The target is a bacterial DUF1937 domain-containing protein.

Target sequence: MCGDQRIYLASPYSSDEQTVREYRYRIALKFTSAHLTHGRAIFSPIVNGVSLSGTRDHLWGFVHWKDYDLSFLQHWATELWVLCLGGWDESEGVLTEIKEAQELGLHVYFLEEADV

Starting minibinder sequence: SFERRLRRAMARVAERYPGVPISVRQVPDPEGLPKRVSFLFEGIPRSLPIEDQIFLARVNFIARQLEKLPRPGESARGRALLARLERLVAQLQ

Predicted starting complex, target first:
């Protein structure tokens, strides 16, 4: 069991370019998988949402997933990790999650791709 | 020069956040040219306001991207990253 640490992983996704979206998904997946392998309870809304959207005929976008994702931050997470991929600080979703974590009193950690 | 501009920008950040530790690294050139120096703010203190933590995370991101480029002053990406850093630093005043 992962002890008391429960990580919500904030990372960017949305882009006009499919190759950027694929890259962002792939890195979030690699990061999440690596930490799960080390026994850390980690949740990526990007990995979860993109995987589910690819298997169901649902509209993809933060608007449809906002309350769903934030419920994990609000009621499950003990800390927020921000994966600082290119464009992270211009992502409305990431910035919203940082602000919400601050309001909840959660520690926020800024990580880079090399920490994968 | 590119290097003088980079040093000036990082010095401005260090002046604004004097208690935040700085890691200084020598970055080898893949073709054996003289090493250059990269700066990172280590251990962004959680006691800082979140806006300051975000600012330092932005600075570190740019610094790491520049570190990955072999000759950042000779590439459009390197020049764009430095310009972005300078715009961030301008917000300190």

All structures and effects on binding described here are computed predictions, not measurements.

## Trial 1

Problem: Q53, in the binder's second helix, rests against target F110. Is the design predicted to be a worse binder after Q53->S?

Solution: Yes, it is predicted to bind worse, and it has no reliable docked position. Serine may be too short to replace glutamine against the aromatic ring.

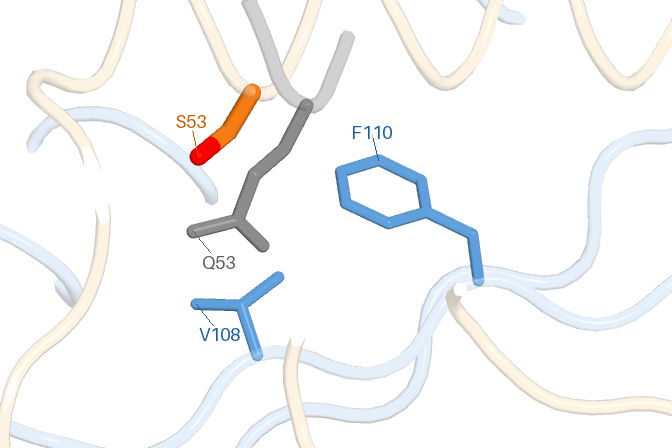
Binder mutation Q53->S beside target V108 and F110, with the old side chain gray, the new one orange and target residues blue. The close-ups each come from a single predicted structure, whose polar contacts are dashed; only those that persist from model to model count as bonds in the text.

## Trial 2

Problem: Binder R58, also in helix 2, lies against target W88 and D89, forming a salt bridge with D89 and a hydrogen bond to its backbone. Would you estimate that R58->N strengthens, weakens or preserves binding?

Solution: It weakens binding greatly, by this prediction, and the pose becomes uncertain. Asparagine is short and neutral, so it probably replaces neither arginine's packing nor its charge pairing.

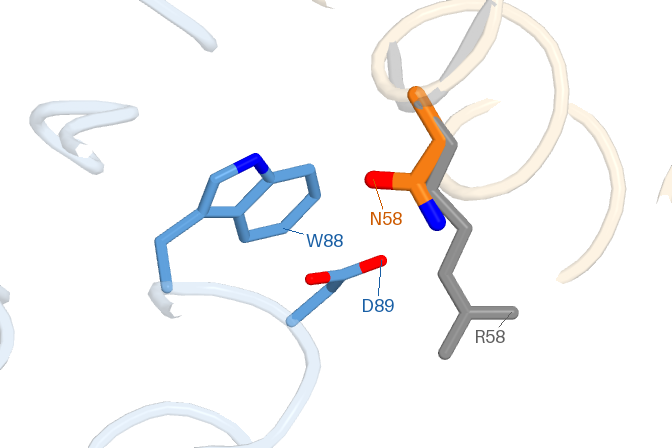
R58->N, overlaid on the earlier design's pose, with target W88 and D89.

## Trial 3

Problem: Q53->V puts a branched hydrophobic side chain where the binder's glutamine meets target F110. Is that good or bad for predicted binding?

Solution: Bad. No dependable arrangement of the complex emerges. Hydrophobicity alone seems insufficient beside this ring, perhaps because valine lacks glutamine's reach and is less suited to a helix.

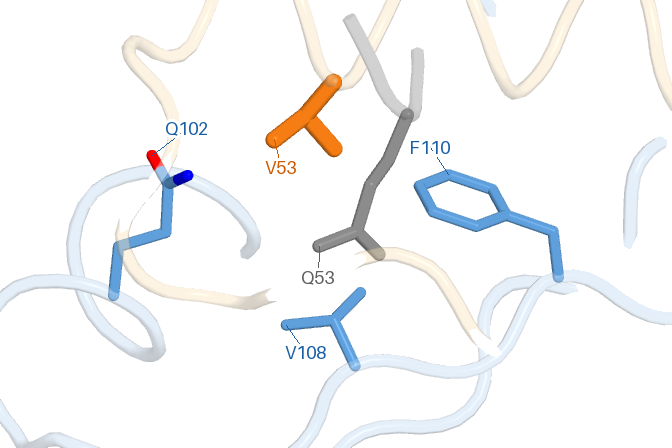
Q53->V with target Q102, V108 and F110.

## Trial 4

Problem: R58->Y replaces the binder's arginine at target W88 and D89 with an aromatic residue. Compared with the best design so far, has predicted binding improved?

Solution: No, predicted binding has declined, and the binder cannot be placed with confidence. Tyrosine cannot form the salt bridge, and its rigid ring may fit poorly against target W88.

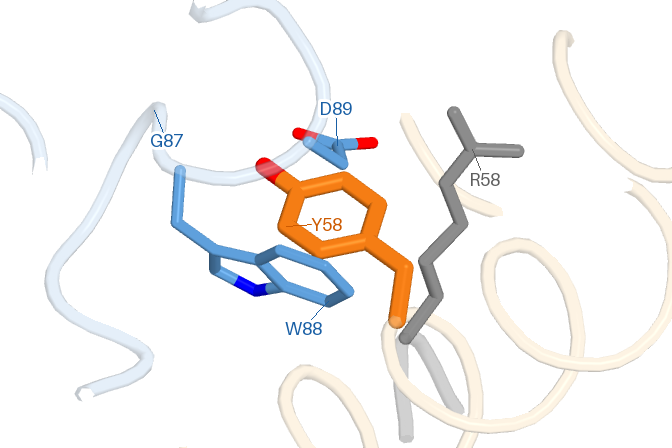
R58->Y with target G87, W88 and D89.

## Trial 5

Problem: R58->K keeps a positive charge where the binder pairs with target D89 and leans on target W88. Does it make for a weaker predicted binder?

Solution: Yes, much weaker in the prediction, with no trustworthy pose. Charge alone is apparently not enough, and the shape of arginine's contact may matter. The starting sequence remains the best design so far.

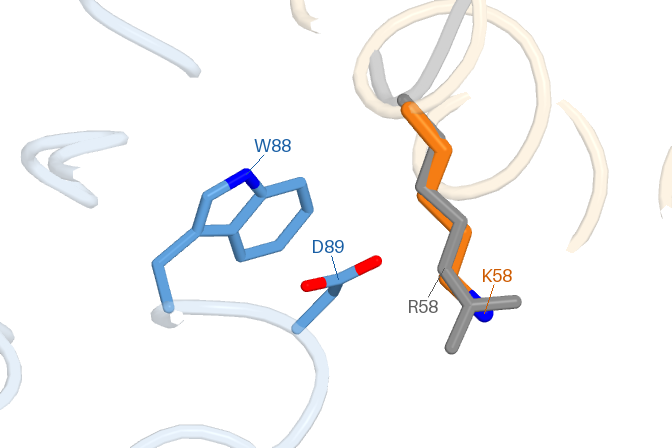
R58->K with target W88 and D89.

## Trial 6

Problem: L33->E in a binder loop comes together with R77->E in helix 3. Neither original residue touches the target consistently. Is this variant expected to be worse at binding than the best design so far?

Solution: No, it is predicted to be better, and both mutations carry forward. Neither glutamate makes a lasting target contact, although binder N60 gains a hydrogen bond to target E112. The contacts do not clearly explain the gain, and neither mutation can be credited separately.

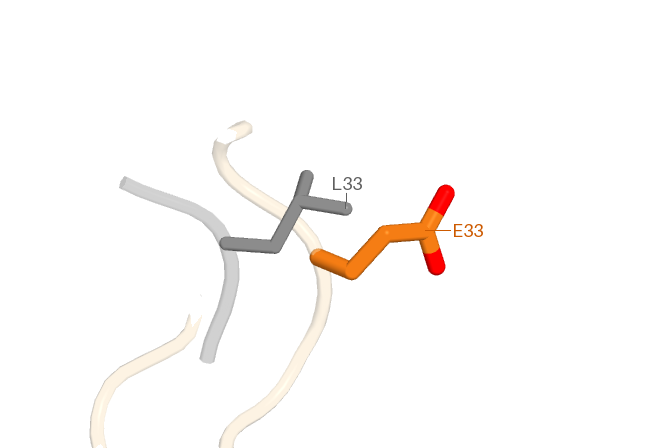
L33->E, with no target residue near enough to draw.

## Trial 7

Problem: Q53->E gives the binder residue against target F110 a negative charge while nearly preserving its shape. Is the result a worse predicted binder than the best design so far?

Solution: Yes, it is predicted to bind far worse, and its placement is unresolved. Since the size hardly changes, the likely cost is holding a charge against a nonpolar ring, or losing the amide's ability to donate hydrogen bonds.

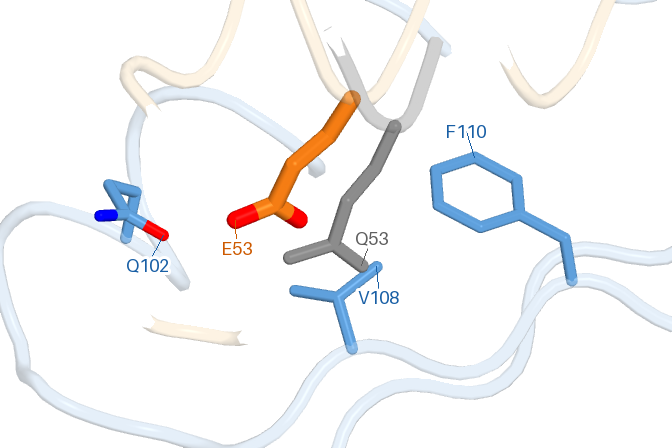
Q53->E with target Q102, V108 and F110.

## Trial 8

Problem: Binder F61, in helix 2, sits against the target loop residues C84, L85 and G86. What is your best estimate: does F61->H strengthen, weaken or preserve binding?

Solution: It strengthens binding, by this prediction, and is kept. H61 hydrogen-bonds to the backbone of target C84, and both touches and hydrogen-bonds to target E112. Binder N60 loses its hydrogen bond to E112, while binder R64 switches its salt bridge from target E112 to D115. Histidine probably helps by satisfying polar groups that a phenyl ring cannot.

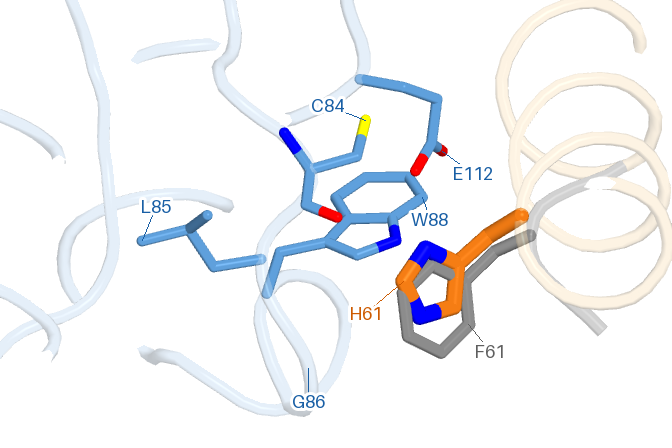
F61->H with target C84, L85, G86, W88 and E112.

## Trial 9

Problem: In the best design so far, the binder's loop residue R46 lies against target Y109. Good or bad for predicted binding: R46->H?

Solution: Good, and the mutation carries forward. H46 contacts both H107 and Y109 of the target. A compact ring may settle against these aromatic side chains more readily than a long, flexible arginine does.

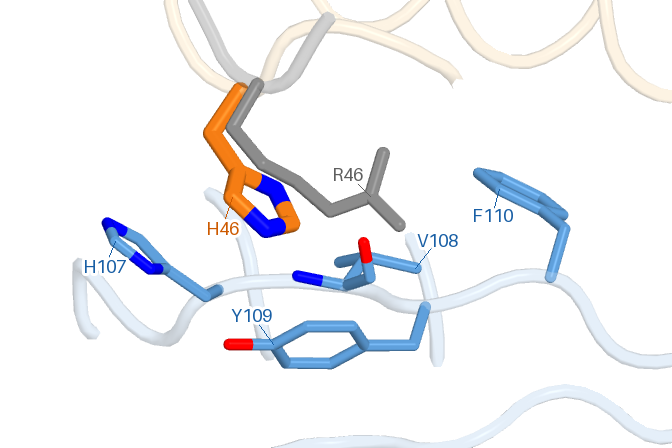
R46->H with target H107, V108, Y109 and F110.

## Trial 10

Problem: Binder R58 still contacts target W88 and D89, with a salt bridge to the latter. Compared with the best design so far, does the R58->I version have improved predicted binding?

Solution: No, predicted binding is on a par, so R58 stays. I58 keeps the packing against target W88 and D89. Meanwhile, binder R84 forms a salt bridge with D89, and binder I54 reaches target I98. Retained packing and a substitute charge partner may together make up for the arginine.

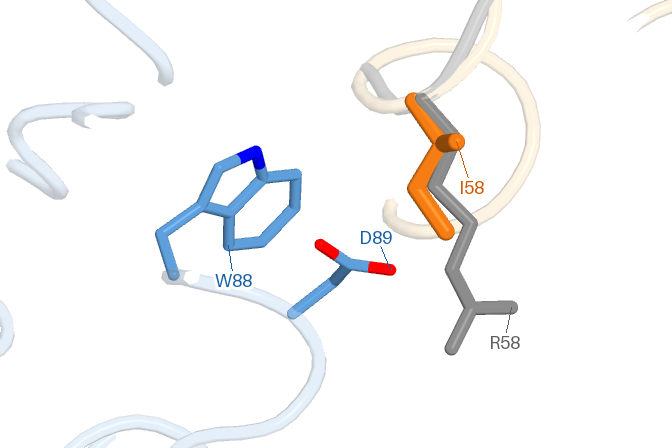
R58->I with target W88 and D89.

## Trial 11

Problem: A80, in the binder's third helix, has no consistent contact with the target. Does A80->K make the design a weaker predicted binder?

Solution: No, predicted binding is essentially unchanged, and the mutation is not adopted. The lysine also finds no regular partner on the target, which probably explains why it matters so little.

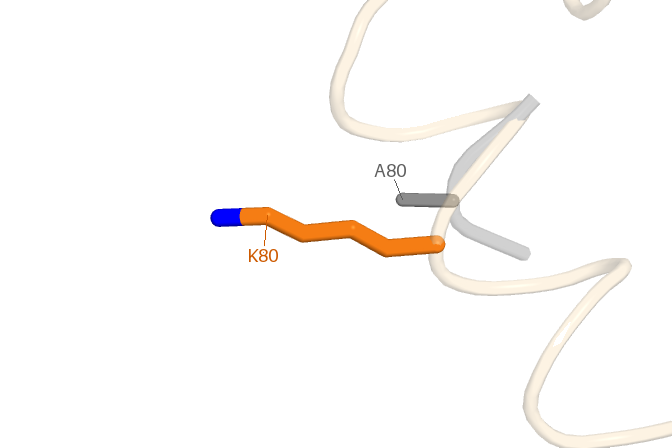
A80->K, with no target residue within drawing range.

## Trial 12

Problem: R58->Y and R64->H are made together. Binder R58 contacts target W88 and pairs with D89, while binder R64 rests on target E112 and pairs with D115. Is this variant predicted to be worse at binding than the best design so far?

Solution: Yes, far worse in the prediction, with no credible docked arrangement. Losing both arginines' salt bridges is a plausible cause. R58->Y is unfavorable alone in the starting design, but the share due to R64->H is unknown.

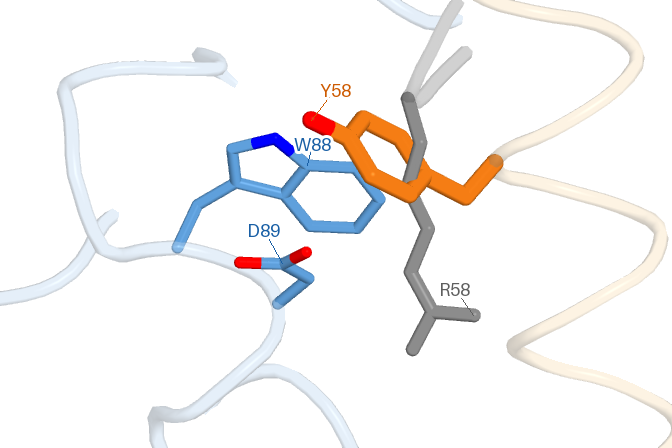
R58->Y with target W88 and D89.

## Trial 13

Problem: R58->W places the largest aromatic side chain where the binder's arginine meets target W88 and D89. Is the design expected to bind worse afterward?

Solution: Yes, it is expected to bind far worse, and its pose is too uncertain to assign contacts. Like tyrosine, tryptophan removes the charge and adds a broad ring that this site may not accommodate.

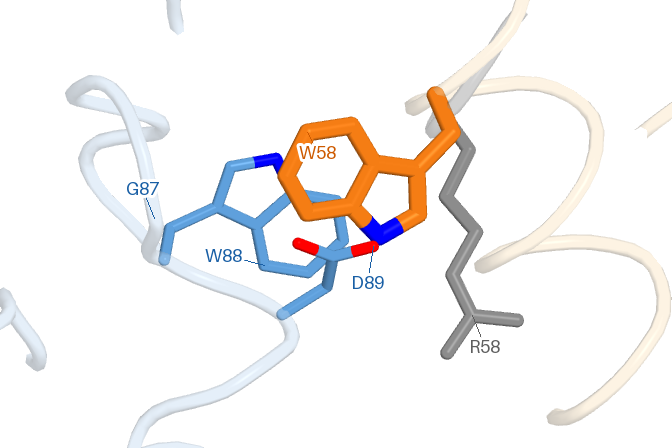
R58->W, overlaid on the earlier design's pose, with target G87, W88 and D89.

## Trial 14

Problem: Binder H61 lies against target E112 and hydrogen-bonds to both that residue and the target's C84 backbone. Do you expect H61->M to strengthen, weaken or preserve binding?

Solution: It roughly preserves binding, by this prediction, and H61 stays. M61 gives up those hydrogen bonds but presses against target C84, while binder R64 and K68 gain salt bridges to target E112. These new partners may offset the loss of histidine.

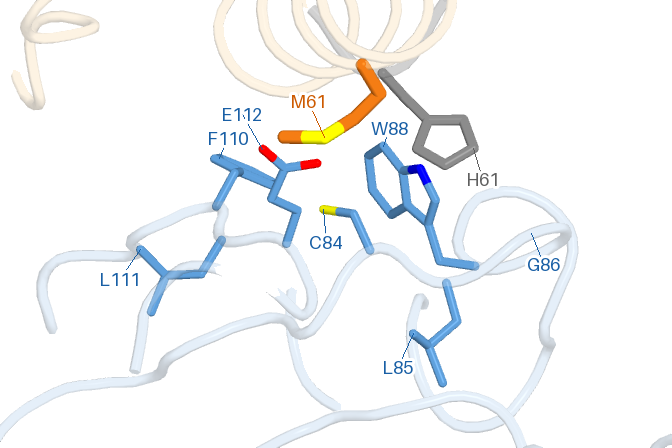
H61->M with nearby target residues, including C84, W88, F110 and E112.

## Trial 15

Problem: I44, in a binder loop, only grazes target F110. Is I44->M good or bad for predicted binding?

Solution: Bad, so I44 remains. M44 has no persistent target contact. So faint a lost contact hardly explains the decline, though isoleucine might also help hold the loop in shape.

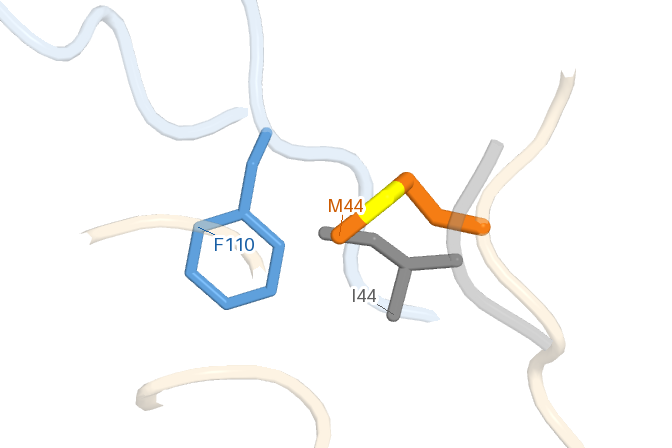
I44->M with target F110.

## Trial 16

Problem: H46->I is combined with A57->I. Binder H46 touches target H107 and Y109, and binder A57, in helix 2, nestles against target W88 and F110. Has predicted binding improved over the best design so far?

Solution: No, predicted binding has declined sharply. I46 keeps only target Y109, while I57 contacts target C84, W88, F110 and E112. Binder I50 shifts from target I98 to F110, binder R58 loses target W88, and binder H61 loses its bond to the target's C84 backbone. Target E112 gains a hydrogen bond from binder N60 and a salt bridge from binder R64. Extra bulk at position 57 may displace the helix, but the effects of the two mutations cannot be separated.

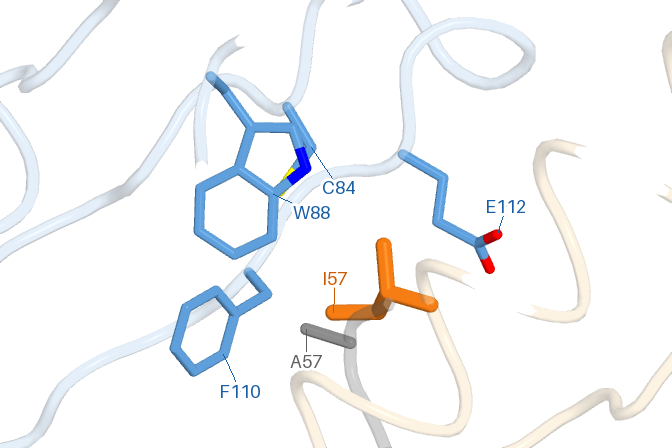
A57->I with target C84, W88, F110 and E112.

## The resulting design

The best design overall comes from trial 9. It carries L33->E, R46->H, F61->H and R77->E, has a confidently modelled interface, and is predicted to bind far better than the starting design.

Final sequence: SFERRLRRAMARVAERYPGVPISVRQVPDPEGEPKRVSFLFEGIPHSLPIEDQIFLARVNHIARQLEKLPRPGESAEGRALLARLERLVAQLQ

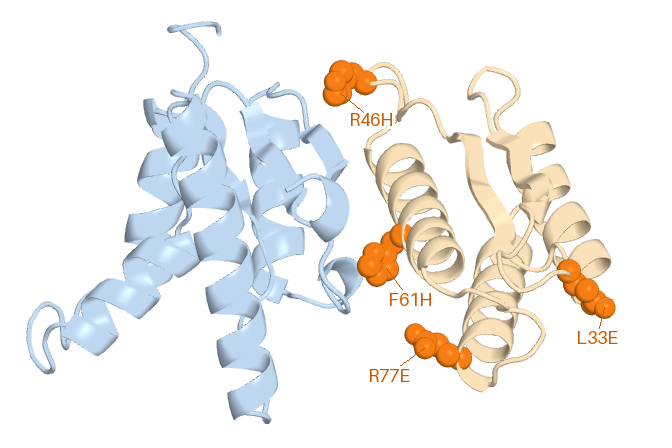
The whole final complex, with the target pale blue, the binder pale orange and side chains that differ from the start as orange spheres.

The predictions favor a binder whose second helix covers target W88 and F110. Binder Q53, I54 and A57 meet F110, with A57 also touching W88, and binder I50 extends the patch to target I98, Q102 and V108. The isoleucines at 50 and 54 are never varied. Position 53 does best with glutamine, rather than a shorter or acidic residue.

Binder position 58 favors arginine against target W88 and D89. Isoleucine is comparable in a model where binder R84 supplies the salt bridge, whereas asparagine, lysine, tyrosine and tryptophan all lower predicted binding. At the edges, the predictions favor histidine at binder position 46, against target H107 and Y109, and histidine or methionine at 61, near target C84, with binder R64 beside the target's acidic E112 and D115.

They also favor keeping binder I44 and the E33 and E77 pair, despite their scant direct contact with the target. Enlarging binder A57 or replacing R64 calls for caution, although each is tested only alongside another mutation.